The target is ferredoxin:thioredoxin reductase.

Target sequence: MKKKTPADARRFVEMVASHQGWELNPDKAFLTDIVDGLAANFNRYGYFLCPCRDGSGTREHDKDIICPCDYNVRDQEEYGHCFCGLFLDARFKASGKPVRQIPERRPEELDTPPHE

Starting binder sequence: DIAQFEAAVAAMQAERPNYSPRQKKILDRLVHIIKRFIAVIKKGDPNSAYAYKLKNIVRKLIRRLRKILQ

Modelled complex:
């Protein structure tokens, strides 16, 4: 598995934002920390797991929280930004409103690794 | 303090061979999150929104580990 740098993770989030028509959080220190977290998660798991969540360790069980997570669109619609605060709806960013803590939309049962 | 967290990580890794496979999975997740937390507080504000989210994950994983160790 090839390691990824923070620069690789930065390029990834910029590509996602551009492709989706989303904005990135303007707080440079926050963005750096999130990007570092994505690189660390890639190097641990082999995929860009959400740095604000805990992964089970398998792609199949974690697929809903691989960046950009499945909850991104609904969270942006309801709150203006995703759970992490990484991706912002364009109108939300233009409004100047602050990013804040929002409820976890991920079903609790997906947080639990499968048995055994 | 950062040194305390680093010492906690080292202690957990030293004890890892004594854990069951299920306990090892939770321990490894906890170590990963604590290492992420250490990296964040070394560079900036330990009370940042991101540091807060990482602390919450640590608390949840400690509770799960305690239940399995009972």
């Amino acid at each position: 598995m090839k390691k990824k740098t923070p620069a690789d993770a930065r390029r990834f989030v910029e590509m996602v934002a551009s492709h989706q028509g989303w904005e990135l959080n303007p707080d440079k220190a926050f963005l750096t920390d999130i990007v570092d977290g994505l690189a660390a998660n890639f190097n641990r798991y082999g995929y860009f797991l959400c740095p604000c969540r805990d992964g089970s360790g398998t792609r199949e069980h974690d697929k809903d929280i691989i960046c950009p997570c499945d909850y991104n669109v609904r969270d942006q619609e309801e709150y203006g930004h995703c759970f992490c605060g990484l991706f912002l709806d364009a109108r939300f960013k233009a409004s100047g409103k602050p990013v804040r803590q929002i409820p976890e939309r991920r079903p609790e049962e997906l947080d639990t690794p499968p048995h055994e | 303090d950062i040194a305390q967290f680093e010492a906690a990580v080292a202690a957990m890794q030293a004890e890892r061979p004594n854990y069951s496979p299920r306990q090892k999975k939770i321990l490894d997740r906890l170590v990963h999150i604590i290492k992420r937390f250490i990296a964040v507080i070394k560079k900036g504000d330990p009370n940042s929104a991101y540091a807060y989210k990482l602390k919450n994950i640590v608390r949840k994983l400690i509770r799960r580990l305690r239940k399995i160790l009972q």

All structures and binding effects described here are computed predictions, not measurements.

Q: The binder's R64, on helix 3, hydrogen-bonds to the backbone of target D111. Is R64Y likely to make the binder stickier toward the target?

A: No, likely far less sticky, and the starting design remains the current lead. The variant has no reliable bound position. A stiff tyrosine ring may be unable to reach the backbone as flexible arginine does.

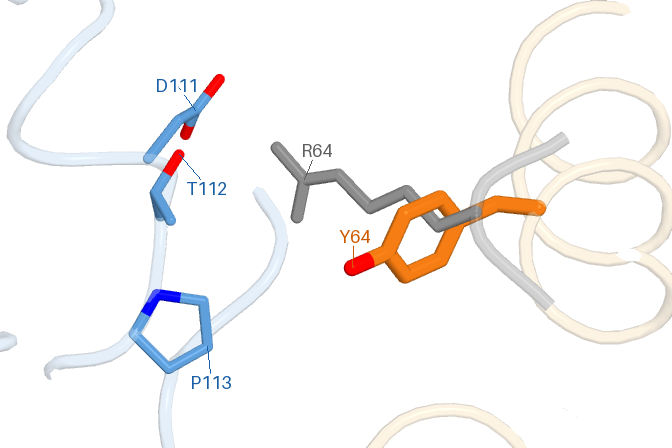
R64Y is overlaid on the earlier pose near target D111, T112 and P113, with the old side chain gray, the new one orange and target residues blue. Throughout, dashed lines are the polar contacts of just the one model drawn; some don't hold up in repeat predictions, and the text doesn't count them.

Q: On binder helix 3, K60 forms a salt bridge with target D111, and L61 rests against target D54. Does binding get worse or better with K60H and L61M together?

A: Much worse, most likely, and no convincing complex emerges. Histidine is shorter than lysine and mostly neutral, so it probably gives up the salt bridge, though the methionine could also contribute.

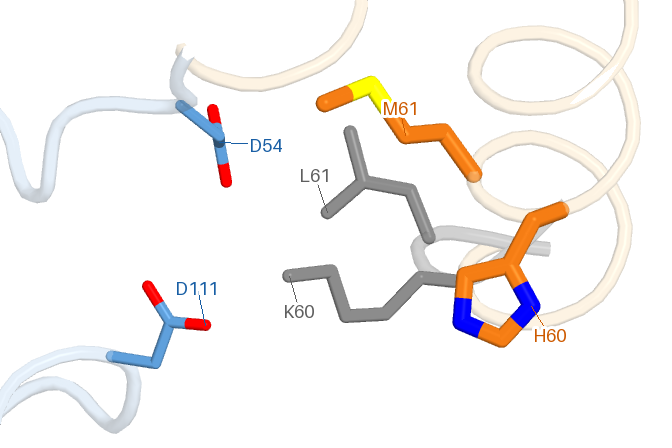
K60H and L61M are overlaid on the earlier pose beside target D54 and D111.

Q: The binder's R29, on helix 2, pairs with target D54 and hydrogen-bonds to the backbone of target G55, while R64 bonds to the backbone of target D111. Would R29A with R64M count as affinity-maturing?

A: No, predicted affinity erodes sharply, and the binder's placement becomes uncertain. Neither new side chain offers a charge or a hydrogen bond, which may explain the loss, but their effects cannot be separated.

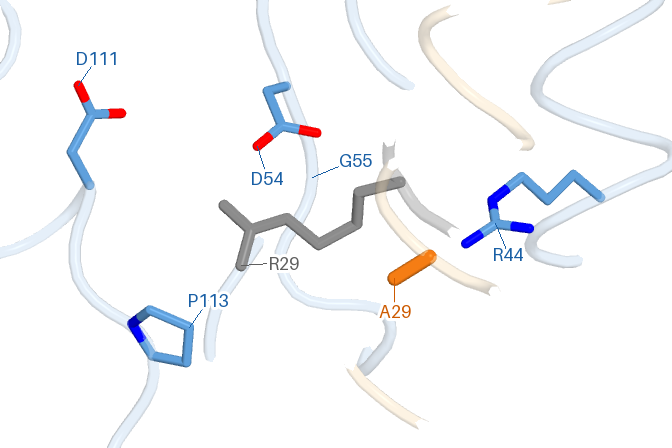
R29A is overlaid on the earlier pose with target R44, D54, G55, D111 and P113.

Q: K43 on binder helix 2 forms salt bridges with target D33 and D36, and A49 on helix 3 just grazes target Q101. In what direction, if any, would K43N with A49E move binding?

A: Steeply downward, by prediction, with no dependable docked arrangement. Removing a positive charge and adding a negative one plausibly suits this acidic surface poorly.

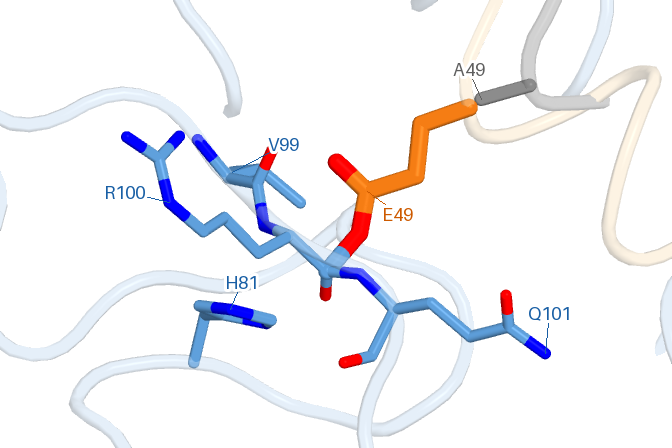
A49E is shown with target H81, V99, R100 and Q101.

Q: K53 on binder helix 3 lies against target C52, F83 and Q101, hydrogen-bonding to Q101 and the F83 backbone. Does K53H leave the target bound more firmly than the current lead does?

A: Yes, more firmly in the prediction, and this variant becomes the current lead. Histidine keeps the same neighbors and the backbone bond, losing the bond to target Q101. Elsewhere, binder S48, A49 and I57 gain contact with target F30, R100 and C52, respectively. The compact ring may let the helix settle closer.

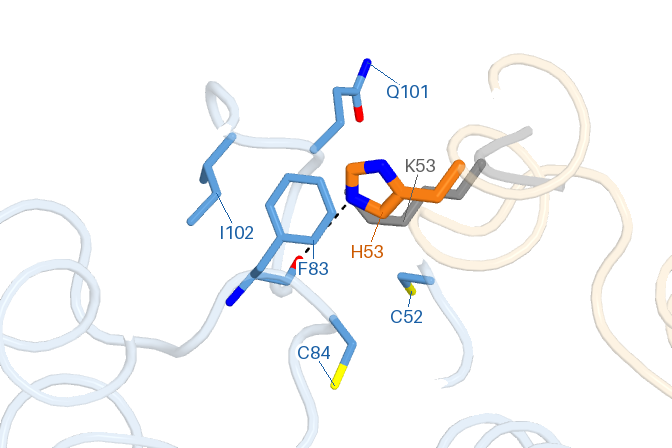
K53H is shown among target C52, F83, C84, Q101 and I102.

Q: The binder's R64 now touches target E116 as well as bonding to the target's D111 backbone. Is R64A likely to make the binder stickier?

A: No, likely much less sticky, and the binder cannot be placed with confidence. Since both alanine and tyrosine fare badly here, the problem is probably the loss of arginine's reach, charge or hydrogen bonding.

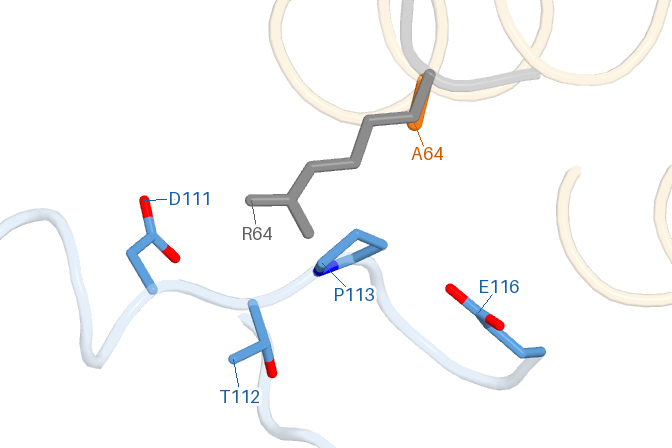
R64A is shown near target D111, T112, P113 and E116.

Q: H32 on binder helix 2 leans on target A40 and R44 and hydrogen-bonds to target N41. Does binding get worse or better with H32A?

A: Worse, most likely. Alanine makes no lasting contact, and binder R29 and L61 lose their interactions with target D54, as does R22 with target E116. Binder R36 ends up against the similarly charged target R44. The histidine seems to help position helix 2 in this pose.

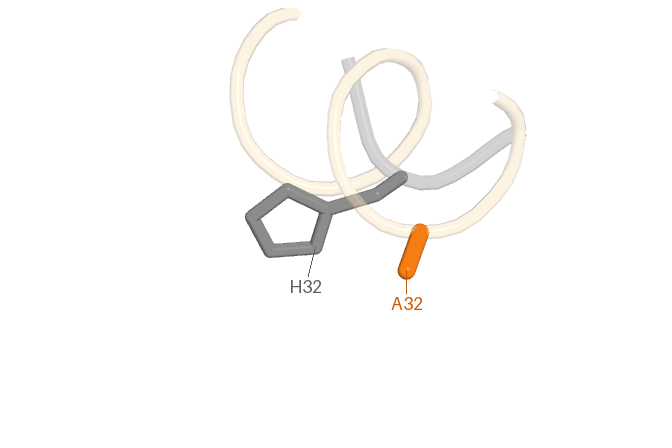
H32A is shown with the old binder laid onto the new pose and no target residue near enough to draw.

Q: I57 on binder helix 3 nestles against target C52, R53 and D54. Would I57D be considered an affinity-maturing change?

A: No, it is expected to erode affinity severely, and no trustworthy pose results. Aspartate probably sacrifices nonpolar packing while putting a negative charge beside target D54.

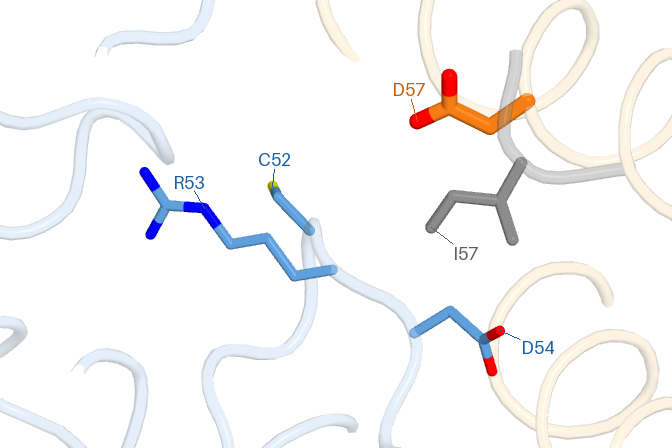
I57D is overlaid on the earlier pose beside target C52, R53 and D54.

Q: Y50 on binder helix 3 covers target F30, D33, I34, P51 and C52. Which way, if at all, would Y50I move binding?

A: Predicted binding stays about where it is, and the current lead keeps tyrosine. Isoleucine reaches the same patch except for target P51, while binder I57 loses touch with target C52. This largely nonpolar patch apparently does not require an aromatic ring.

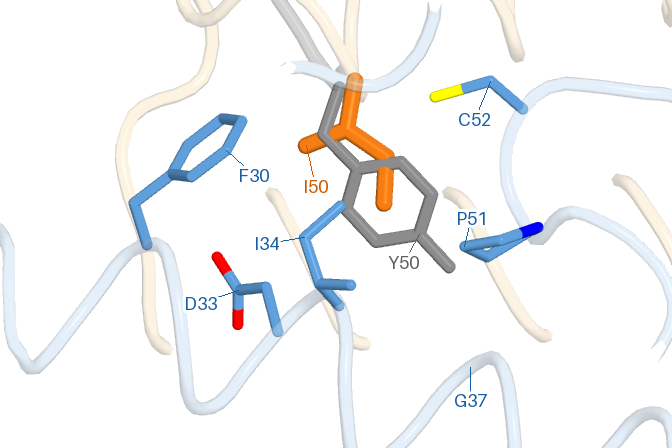
Y50I is shown against target F30, D33, I34, G37, P51 and C52.

Q: R36 on binder helix 2 lies across target D36 and G37. Would R36F hold the target more firmly than the current lead does?

A: No, far less firmly as modelled, with no well-defined complex. A rigid, nonpolar ring may fit poorly against this acidic stretch of target helix, where arginine can bend and offer a complementary charge.

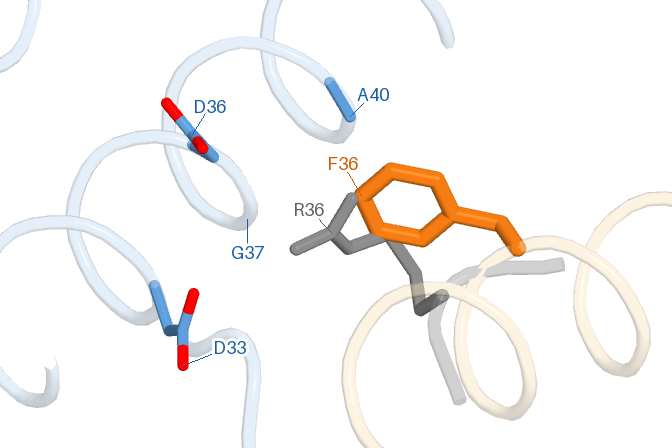
R36F is shown beside target D33, D36, G37 and A40.

Q: The binder's R29 makes a salt bridge to target D54, and its I57 contacts target C52, R53 and D54. Are R29Y and I57S together likely to make it stickier?

A: No, likely far less sticky, and its position on the target is unresolved. Tyrosine lacks the charge for the bridge and serine offers little packing surface, so either or both could be responsible.

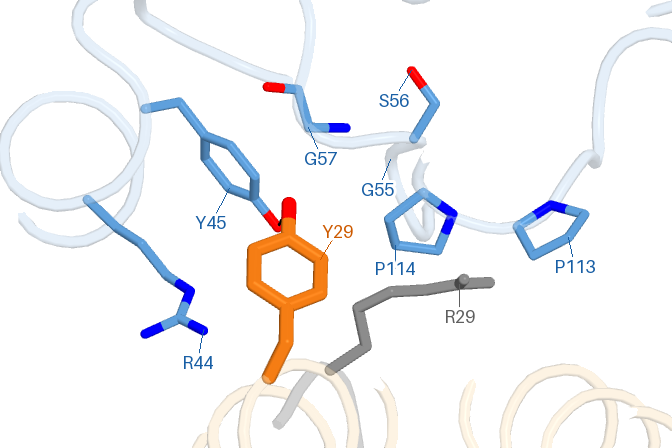
R29Y is shown with target R44, Y45, G55, S56, G57, P113 and P114.

Q: Binder H32 contacts target A40, N41 and R44, while binder H53 meets target C52, F83 and Q101. Does binding get worse or better with H32Q plus H53Q?

A: Much worse, most likely. The pose shifts, and binder Q32 finds no stable partner. Binder Q53 retains target C52 and the F83 backbone bond but stops packing against F83 and Q101. The binder's R29 salt bridge also goes. Glutamine may mimic histidine's hydrogen bonding without replacing its flat surface, though neither change is tested alone.

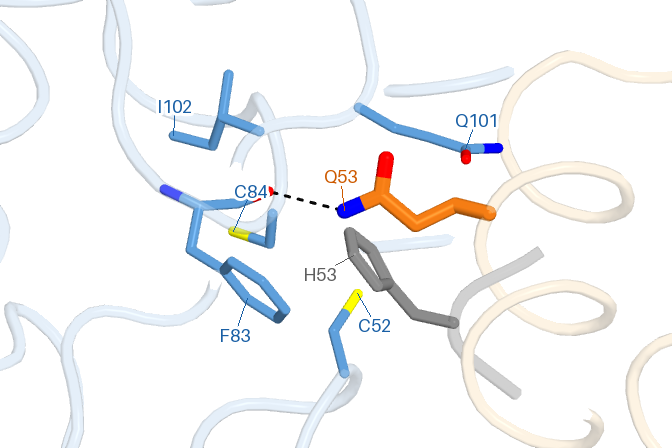
H53Q is shown among target C52, F83, C84, Q101 and I102.

Q: E15 on binder helix 1 has no consistent target contact, whereas R36 rests on target D36 and G37. Would E15A with R36Y be considered affinity-maturing?

A: No, computed affinity falls a long way. Binder A15 stays off the interface, and Y36 touches target A40. Binder H32 loses target A40 and N41, and R64 replaces R29 as the salt-bridge partner of target D54. Given R36F, the ring is the likelier cause, although E15A may contribute.

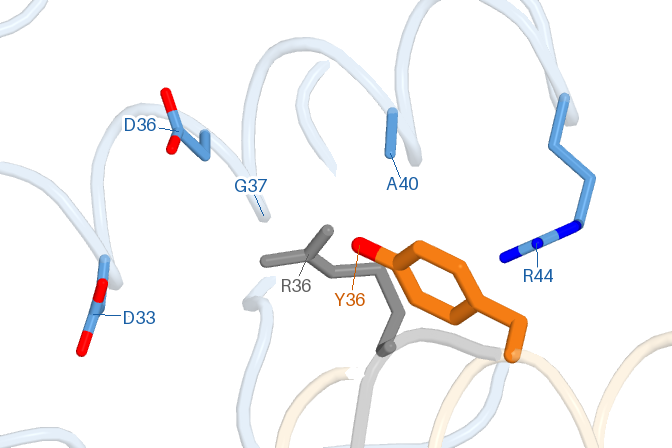
R36Y is shown near target D33, D36, G37, A40 and R44.

Q: G44, in the loop between binder helices 2 and 3, only brushes target D33, and binder A49 touches target R100. In what direction, if any, would G44L with A49L move binding?

A: Upward, by prediction, and both changes join K53H in the current lead. L44 rests on target D33, and L49 spans target F30, V99, R100 and Q101. The binder repositions, bringing its R29 and L30 onto target H115 while losing, among other contacts, the R29 salt bridge. Added nonpolar surface probably helps, but neither leucine can take sole credit.

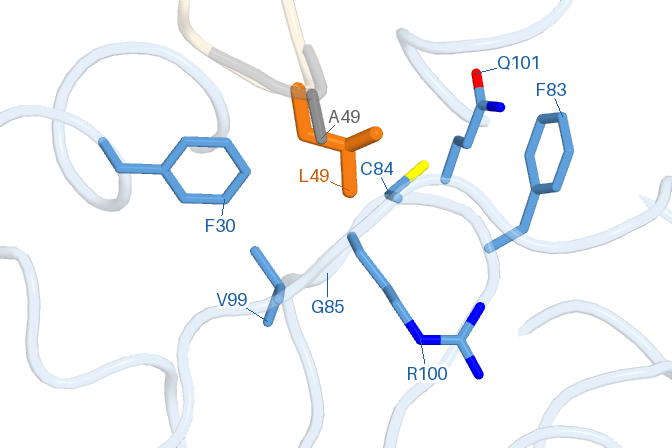
A49L is shown among target F30, F83, C84, G85, V99, R100 and Q101.

Q: Binder R36 now sits against target R44 despite their shared charge, and binder L49 contacts target F30 and V99 through Q101. Do R36P and L49K leave the target bound more firmly than the current lead does?

A: No, the predicted hold is much weaker. Binder P36 makes no persistent contact. K49 bonds to the target's F83 backbone and keeps V99 and R100, but loses F30 and Q101, and binder F37 leaves target D54. Proline may distort helix 2, and lysine may pay a price for burying its charge.

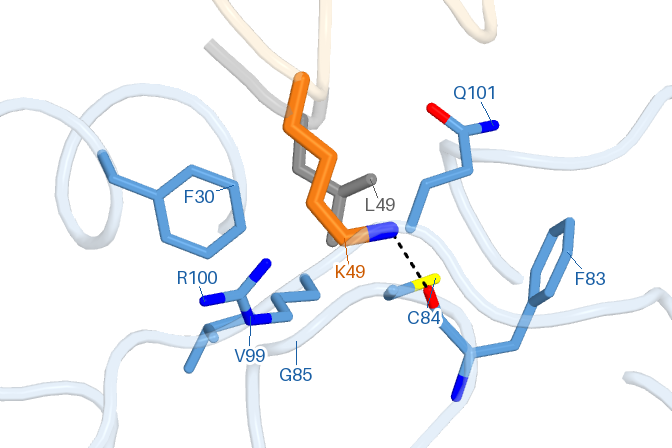
L49K is shown with target F30, F83, C84, G85, V99, R100 and Q101.

Q: The binder's Y50 still lies over target F30, D33, I34, P51 and C52. Is Y50F likely to make the binder stickier?

A: No, likely about unchanged, so tyrosine stays. Phenylalanine covers the same residues, although binder R29 and I33 no longer press against target H115. As with isoleucine, the result suggests that hydrophobic bulk matters more here than the hydroxyl.

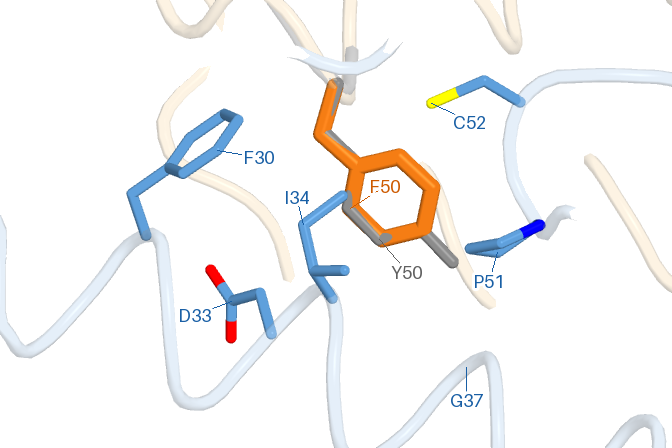
Y50F is shown against target F30, D33, I34, G37, P51 and C52.

The best design overall carries G44L, A49L and K53H, and is predicted to bind far better than the start.

Its sequence: DIAQFEAAVAAMQAERPNYSPRQKKILDRLVHIIKRFIAVIKKLDPNSLYAYHLKNIVRKLIRRLRKILQ

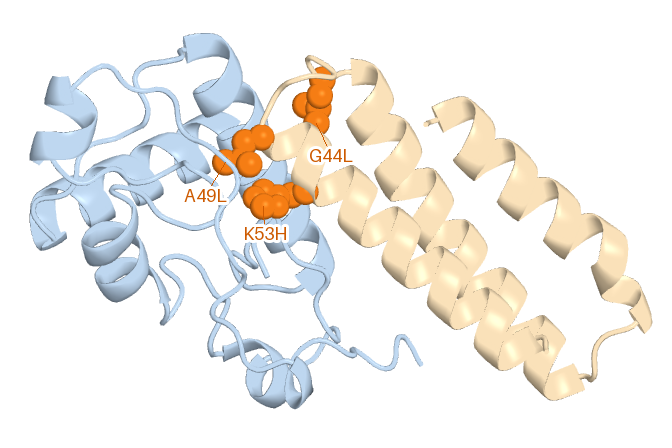
The whole final complex shows the target in pale blue, the binder in pale orange and side chains that differ from the start as orange spheres.

The predictions favor a binder whose helix 3 carries the core of the interface. That means a large hydrophobic residue at 50 against target F30, I34 and C52, histidine at 53 against target C52 and F83, and isoleucine at 57 over target R53 and D54. Leucines at 44 and 49, favored as a pair, extend the packing to target D33 and V99 through Q101.

Around this core, the predictions favor long, positive binder side chains, most clearly arginine at 36 and 64. Evidence for K60, which pairs with target D111, and R29, which ends up at target H115, comes only from combined changes. Binder H32 helps in the earlier pose, though it has no steady contact in the final one. The predictions argue against stripping those positive charges, placing an acid at 57 or putting an aromatic ring at 36 and, less certainly, against proline at 36 or either charge at 49.